Researcher: The target is a flowering-plant dihydroorotate dehydrogenase: MASEDGVSKAEEFVYRISTANEWEELQKNGSVFGGELDKSSGFIHLSNLHQVQATLQNFFLNTKVDLYLLQIDAKKLGDGLVYEAMDGANSYPHFYGPSRSFSPLPLNAVTKAEKLSILDGRFKCSLLD

The starting binder is a nanobody: QVQLVESGGGLVQAGDSLTLSCAASGRTLSLAGMGWFRQHPGKEREFVASIIWGSGRTYYADSVKGRFTISRDDVKNMVYLQMNSLKPEDTAVYYCAALRHYYFPTGPGGYGYWGQGTQVTVSS

The predicted pose of the binder on its target:
């Protein structure tokens, strides 16, 4: 049972891989609960920048809808941002509400949103440069 | 909230083939993929193969590459493990598992649902 909050230094930014529909919902409603995977887990899945390309490659290559990479100000997530080690080696940022409740990701934490493209099997946008 | 039921295990001879099946039911739209692990007597579970919904990618343990193939049938919510050229060292309990996070397609940490296991025994 891991008791540490994260394994690496805190990052200024964390990232959300969003479908176009999720990004539209976030802008329209001011917050978003994410997809079924987030809802069933009870938190919003996020990534550090160095984790984004691998996550896209492993889980999103065949996605038939447009994808956006959202840059999120970690300070705006406050104590809701928790790094959890899922296999003992890597930790991933998760967003929770108070007392580990399930709370929506707020629009006011998003600092940039960029549409992702694919070139030669590799996802591209300026945030990933 | 996801149930996994394996089938297809049994006793075979070295060199034979066997197909394992895993039926998933419940909140299956919350899954990122499915995979197979196996457990030899007295040892920890080890990764065998996985297939990921959003990428179509498949992953294999080195010990089974070229012999085992994982596939899915989305209509039936089924995942299959075709095991060819079976060896006595493939003898284990095989577990179907379902991935509920966007991490570690080849490690157990991302797999949150597990079947009861099916025995595969390969005699020499």
């Amino acid at each position: 049972m891991a008791s540490e909050d994260g394994v690496s230094k805190a990052e200024e930014f964390v990232y959300r891989i969003s479908t176009a529909n999720e990004w539209e919902e976030l802008q329209k409603n001011g917050s978003v609960f994410g997809g079924e995977l987030d809802k069933s887990s009870g938190f919003i899945h996020l990534s550090n920048l160095h984790q984004v390309q691998a996550t896209l490659q492993n889980f999103f290559l065949n996605t038939k809808v447009d994808l956006y990479l959202l840059q999120i100000d970690a300070k705006k997530l406050g104590d809701g941002l928790v790094y959890e080690a899922m296999d003992g080696a890597n930790s991933y940022p998760h967003f929770y509400g108070p007392s580990r409740s399930f709370s929506p990701l707020p629009l006011n934490a998003v600092t940039k949103a960029e549409k992702l493209s694919i070139l030669d099997g590799r996802f591209k946008c300026s945030l990933l440069d | 909230q996801v149930q996994l039921v394996e089938s297809g295990g049994g006793l075979v001879q070295a060199g034979d083939s066997l197909t394992l099946s895993c039926a998933a039911s419940g909140r299956t739209l919350s899954l990122a993929g499915m995979g197979w692990f196996r457990q030899h007597p007295g040892k920890e579970r080890e990764f065998v193969a996985s297939i990921i919904w959003g990428s179509g990618r498949t992953y294999y343990a080195d010990s089974v590459k070229g012999r085992f193939t994982i596939s899915r049938d989305d209509v039936k919510n089924m995942v299959y493990l075709q095991m060819n050229s079976l060896k006595p060292e493939d003898t284990a309990v095989y577990y179907c598992a379902a991935l509920r996070h966007y991490y570690f397609p080849t490690g157990p940490g991302g797999y949150g649902y597990w079947g009861q296991g099916t025995q595969v025994t390969v005699s020499s």

Where do they meet?

Modeller: With each chain numbered sequentially, the binder's CDR1 meets target Glu36 and Ser40, and CDR2 lies along target Gln57 to Asn62. CDR3 spans target Leu37, His45, Phe59, Met86 and Tyr92. All structures and binding effects here are computed predictions, not measurements. Each step is compared with the baseline, the best design so far.

Researcher: In CDR3, His101 touches target Phe43 and hydrogen-bonds to His45, while binder Tyr103 contacts target Met86, Tyr92 and His94. Is it true that H101L with Y103W would leave binding unaffected?

Modeller: No, predicted binding drops. Leucine packs against target His45 but cannot supply the hydrogen bond, and tryptophan bonds to target Asp87 instead of His94. The original polar contacts may matter more than added greasy surface.

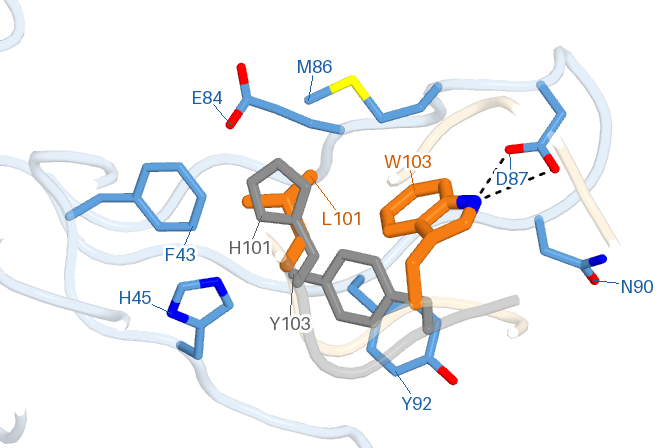
Y103W and H101L near target His45, Met86 and Asp87, with old side chains gray, new ones orange and target residues blue. Dashes in these pictures mark polar contacts in a single prediction; a bond that most other predictions lack is treated as absent in the text.

Researcher: Ser30 in CDR1 touches target Glu36, and Gly54 in CDR2 makes backbone hydrogen bonds with target Leu61 and Asn62. Suppose S30N and G54Y were introduced. What would happen?

Modeller: Binding would probably weaken greatly, and no reliable pose emerges. Tyrosine may crowd the close backbone approach that glycine allows.

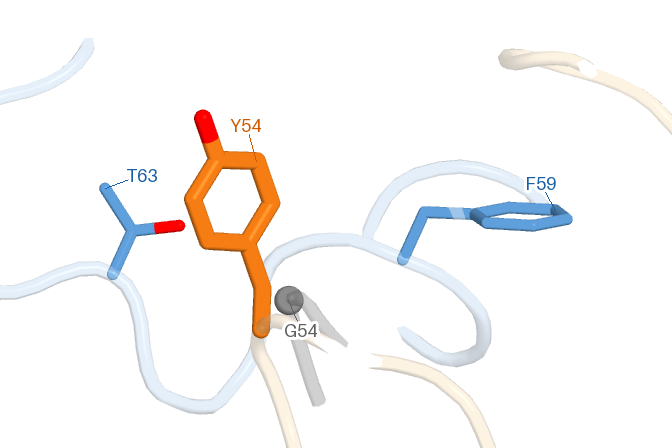
G54Y overlaid on the baseline pose, near target Phe59 and Thr63.

Researcher: Binder Ser55 hydrogen-bonds to target Asn58 and Asn62, and binder His101 to target His45. Do S55M and H101F bring stronger binding?

Modeller: No, predicted binding weakens sharply, leaving the binder's placement uncertain. Both edits remove polar side chains, which may cost anchoring bonds.

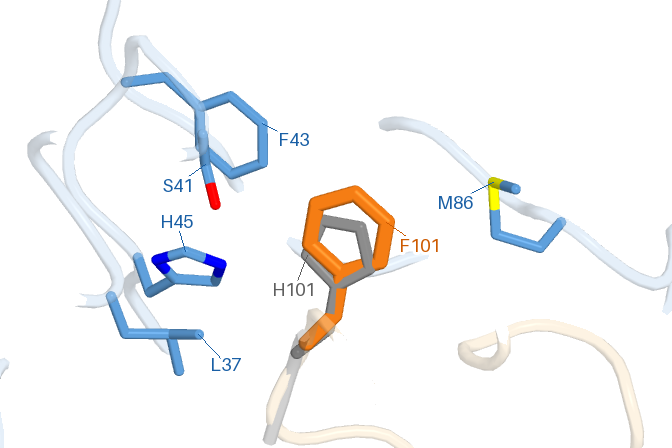
H101F near target Phe43, His45 and Met86.

Researcher: Binder Ile52 rests on target Phe59, near Gly54's backbone bonds. Tell me whether I52L with G54Y leaves binding better or worse.

Modeller: Far worse in the prediction, with no dependable pose. Tyrosine at 54 is again suspect, though it has not appeared alone.

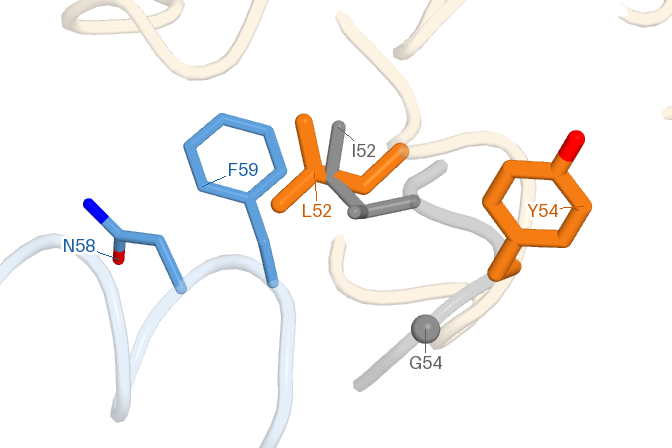
G54Y and I52L near target Asn58 and Phe59.

Researcher: Leu31 in CDR1 has no steady contact, while Phe104 in CDR3 lies against target Met86, Asp87, Asn90 and Tyr92. Would L31V with F104P strengthen the grip?

Modeller: Yes, predicted binding strengthens, and both edits enter the baseline. Val31 only grazes target Leu37, and Pro104 target Asn90 and Tyr92. Gly54 loses its backbone bonds, but Tyr103 gains bonds to the backbone of target Glu84 and Met86. Proline may shape the loop to its neighbour's advantage, although valine could also contribute.

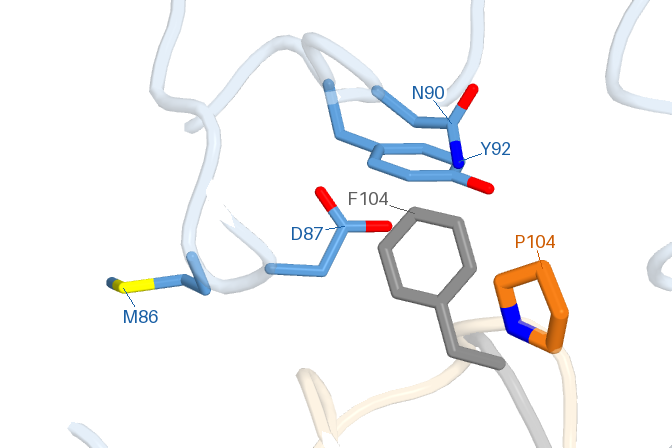
F104P near target Met86, Asp87, Asn90 and Tyr92.

Researcher: Binder Gly54 now skims target Phe59 and Thr63, and Ser55 still bonds to target Asn58 and Asn62. Is it true that G54W with S55P would leave binding unaffected?

Modeller: No, modelled binding falls steeply, without a trustworthy pose. Proline lacks serine's hydroxyl and backbone NH, and beside a bulky tryptophan it may distort the turn.

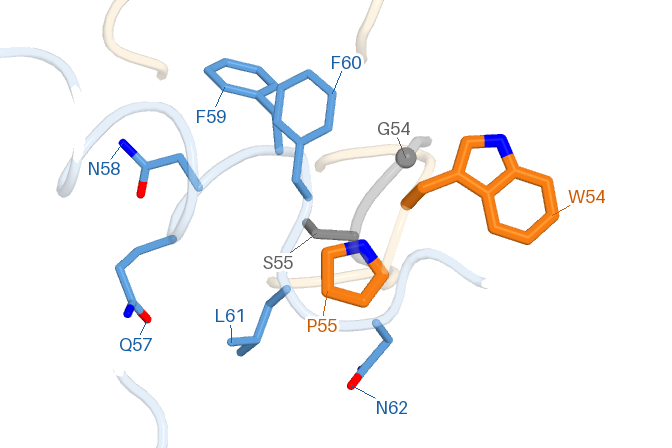
S55P and G54W along target Gln57 to Asn62.

Researcher: Binder Tyr103 bonds to the backbone of target Glu84 and Met86. Suppose Y103F were introduced, with G54E at the lightly touching glycine. What would happen?

Modeller: Binding would probably weaken greatly. Phe103 packs against target Met86, Tyr92 and His94 without those bonds, and Glu54 merely brushes target Phe59. The missing hydroxyl, the new charge or both could be responsible.

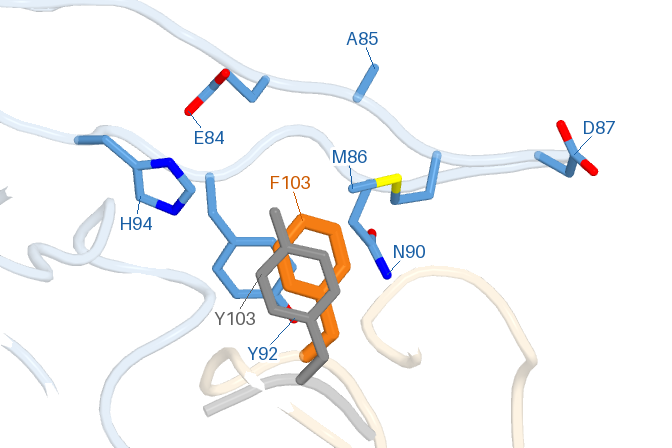
Y103F near target Glu84, Met86, Tyr92 and His94.

Researcher: Binder Ser30 touches target Glu36, and Tyr102 in CDR3 sits among target Leu37, Thr55, Phe59 and Phe60. Do S30T and Y102F bring stronger binding?

Modeller: No, predicted binding is much weaker. Phe102 keeps most of that packing, but Thr30 shifts to target Leu37, and binder Arg27 loses its salt bridge to target Glu36. Either a disturbed CDR1 or the lost hydroxyl might explain it.

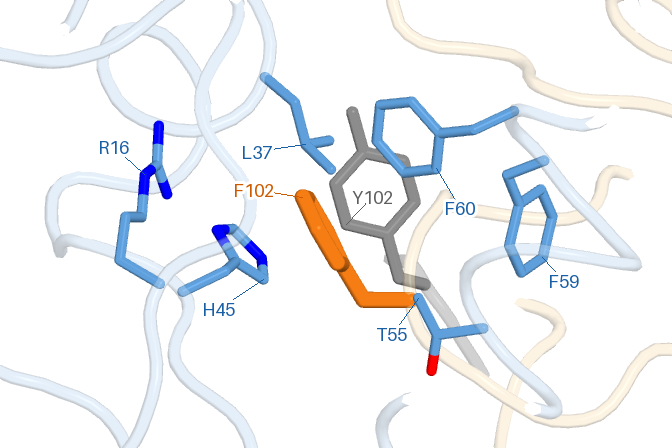
Y102F near target Leu37, His45, Thr55 and Phe60.

Researcher: Arg57 in CDR2 bonds to the backbone of target Gln57, and Leu99 in CDR3 touches target Phe59. Tell me whether R57H with L99F leaves binding better or worse.

Modeller: Worse, as modelled. His57 bonds to target Asn58 instead, while Phe99 still meets target Phe59. Histidine may lack the reach for arginine's backbone contact.

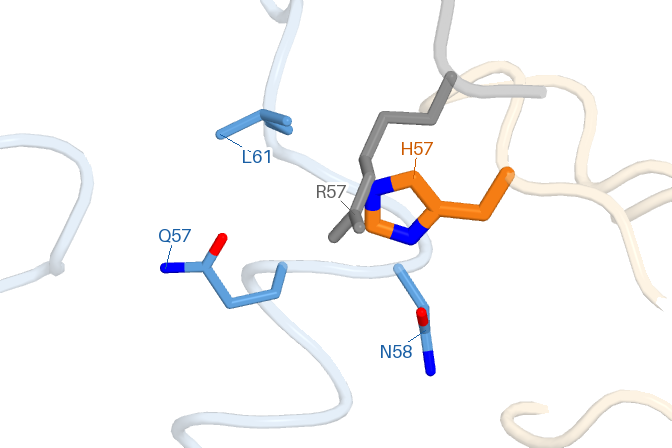
R57H near target Gln57, Asn58 and Leu61.

Researcher: Binder Arg100 bonds to the backbone of target Ser40, next to Leu99 on target Phe59. Would L99F with R100F strengthen the grip?

Modeller: No, the predicted grip weakens. Phe100 packs against target Leu37, Ser40 and Ser41, and its backbone bonds to target His45. That apparently fails to repay the loss of the Ser40 bond and binder Arg27's salt bridge.

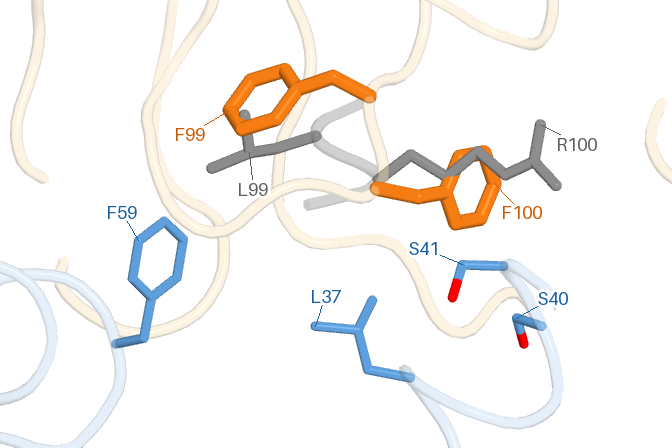
R100F and L99F near target Leu37, Ser40, Ser41 and Phe59.

Researcher: Binder Ile52 rests on target Phe59, and Gly109 in CDR3 grazes target Met86 and Asp87. Is it true that I52V with G109S would leave binding unaffected?

Modeller: No, binding is expected to drop. Val52 keeps its contact. Ser109 bonds to the backbone of target Met86, but binder His101 and Tyr103 lose contacts with that residue, suggesting competition for it.

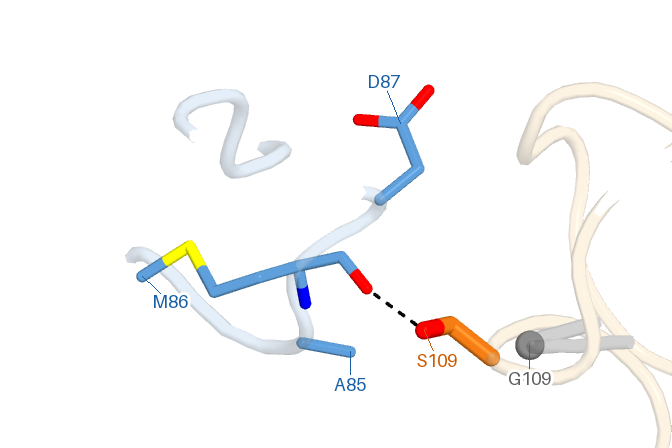
G109S near target Ala85, Met86 and Asp87.

Researcher: Binder Tyr59 hydrogen-bonds to target Asn58, and Arg100 to target Ser40. Suppose Y59Q and R100K were introduced. What would happen?

Modeller: Binding would probably weaken. Gln59 only brushes target Asn58, and Lys100 target Leu37 and Ser41. Both bonds disappear, so keeping polarity or charge seems insufficient without the same shape.

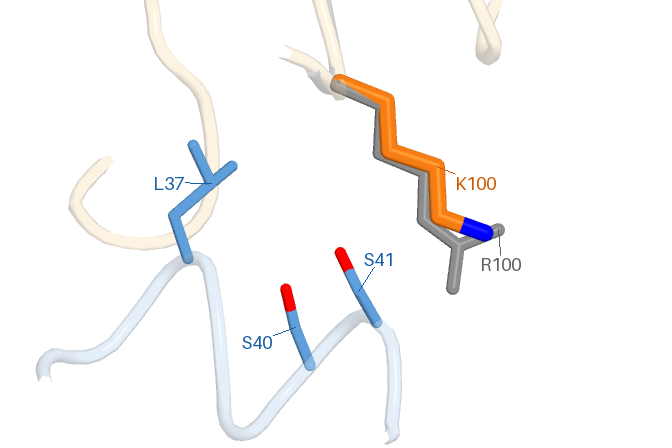
R100K near target Leu37, Ser40 and Ser41.

Researcher: Binder Gly54 skims target Phe59 and Thr63, and Gly109 skims target Met86 and Asp87. Do G54N and G109R bring stronger binding?

Modeller: No, computed binding weakens. Asn54 bonds to target Thr63 and the Phe59 backbone. Arg109 engages target Met86 while binder His101 and Tyr103 lose contacts there, as with serine, so a side chain at 109 may unsettle CDR3.

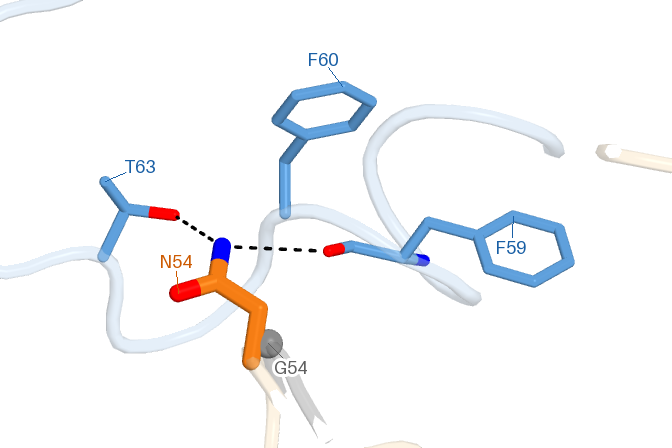
G54N near target Phe59, Phe60 and Thr63.

Researcher: Binder Gly54 lightly touches target Phe59, and Leu99 presses on it. Tell me whether G54N with L99F leaves binding better or worse.

Modeller: Better in the prediction, and both join the baseline. Asn54 bonds to target Thr63 and the backbone of Phe59, Leu61 and Asn62, while Phe99 stays on target Phe59. A small amide that both donates and accepts hydrogen bonds plausibly suits this exposed backbone. Both edits lose with other partners, however, so neither earns sole credit.

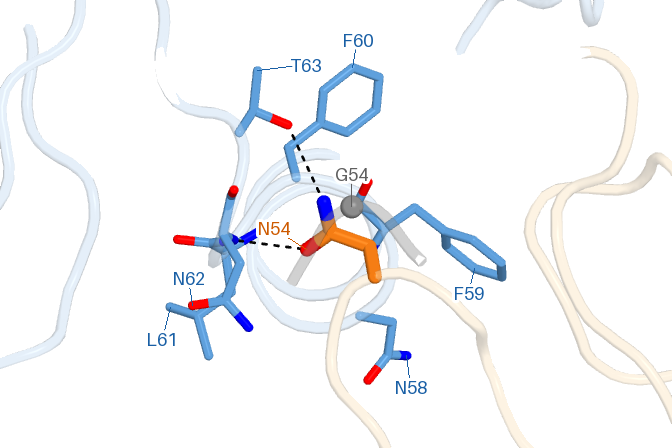
G54N along target Asn58 to Thr63.

Researcher: Binder Asn54 holds that network, and Tyr103 bonds to target Met86 and touches Tyr92. Would N54M with Y103W strengthen the grip?

Modeller: No, the modelled grip weakens greatly. Met54 packs against target Phe59, Phe60 and Thr63 without hydrogen bonds, and Trp103 shifts toward target Ala54 and Asn58, bonding to Tyr92. Losing the amide network is a likely cost, though tryptophan may add to it.

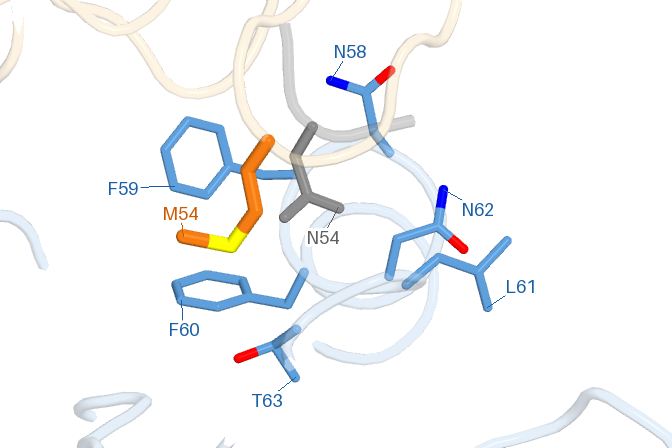
N54M along target Asn58 to Thr63.

Researcher: Thr28 in CDR1 has no steady contact, and binder Ile52 now touches target Asn58 and Phe59. Is it true that T28I with I52F would leave binding unaffected?

Modeller: No, predicted binding rises, and both are carried forward. Ile28 makes no steady contact either, and Phe52 rests on target Asn58, which gains bonds from binder Tyr59 and the Tyr102 backbone. The ring may help seat both loops, but the contacts reveal no role for Ile28.

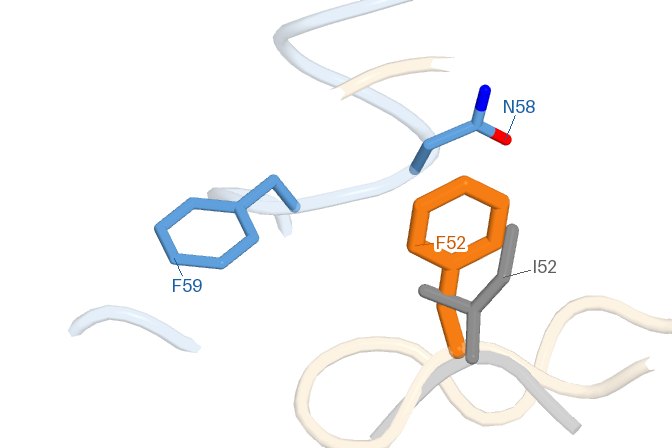
I52F near target Asn58 and Phe59.

Researcher: Binder Phe52 and Tyr102 both meet target Asn58, with the tyrosine also against target Leu37, His45, Thr55, Phe59 and Phe60. Suppose F52E and Y102F were introduced. What would happen?

Modeller: Binding would probably weaken greatly, with no credible pose. Burying a charge at 52 may be costly, as may removing the tyrosine's hydroxyl.

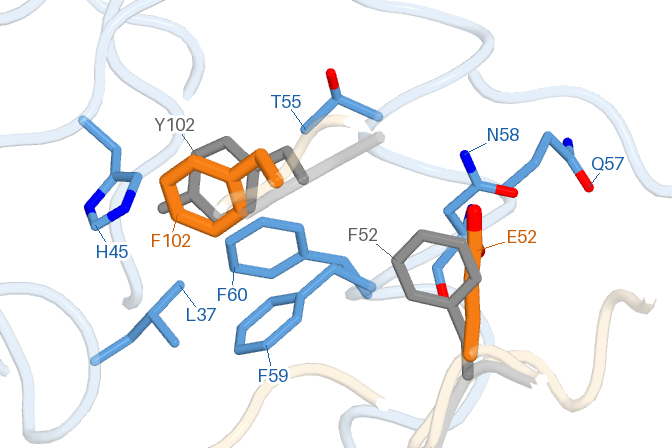
Y102F and F52E overlaid on the baseline pose, near target His45, Asn58 and Phe59.

Researcher: Which design comes out best?

Modeller: The one carrying T28I, L31V, I52F, G54N, L99F and F104P, predicted to bind far better than the start, with a confidently modelled interface: QVQLVESGGGLVQAGDSLTLSCAASGRILSVAGMGWFRQHPGKEREFVASIFWNSGRTYYADSVKGRFTISRDDVKNMVYLQMNSLKPEDTAVYYCAAFRHYYPPTGPGGYGYWGQGTQVTVSS

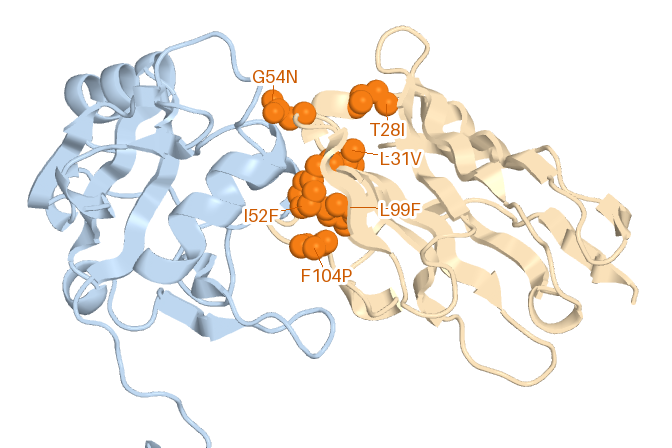
The final complex, with the target pale blue, the binder pale orange and changed side chains as orange spheres.

Researcher: What does this target want from a binder?

Modeller: The predictions favor a CDR2 that hydrogen-bonds along target Asn58 to Thr63, using an amide at 54 and hydroxyls at 55 and 59, with an aromatic ring at 52. They favor arginine at 27 for target Glu36, and at 100 for the target Ser40 backbone. In CDR3 they also favor histidine at 101, tyrosine at 102 against target Leu37, Phe59 and Phe60, and tyrosine at 103 beside target Tyr92, followed by proline.

They disfavor bulky or acidic residues at 54, acid at 52, side chains at 109, and replacements for Ser55 or the CDR3 tyrosines at 102 and 103. Because the edits come in pairs, each preference remains an inference.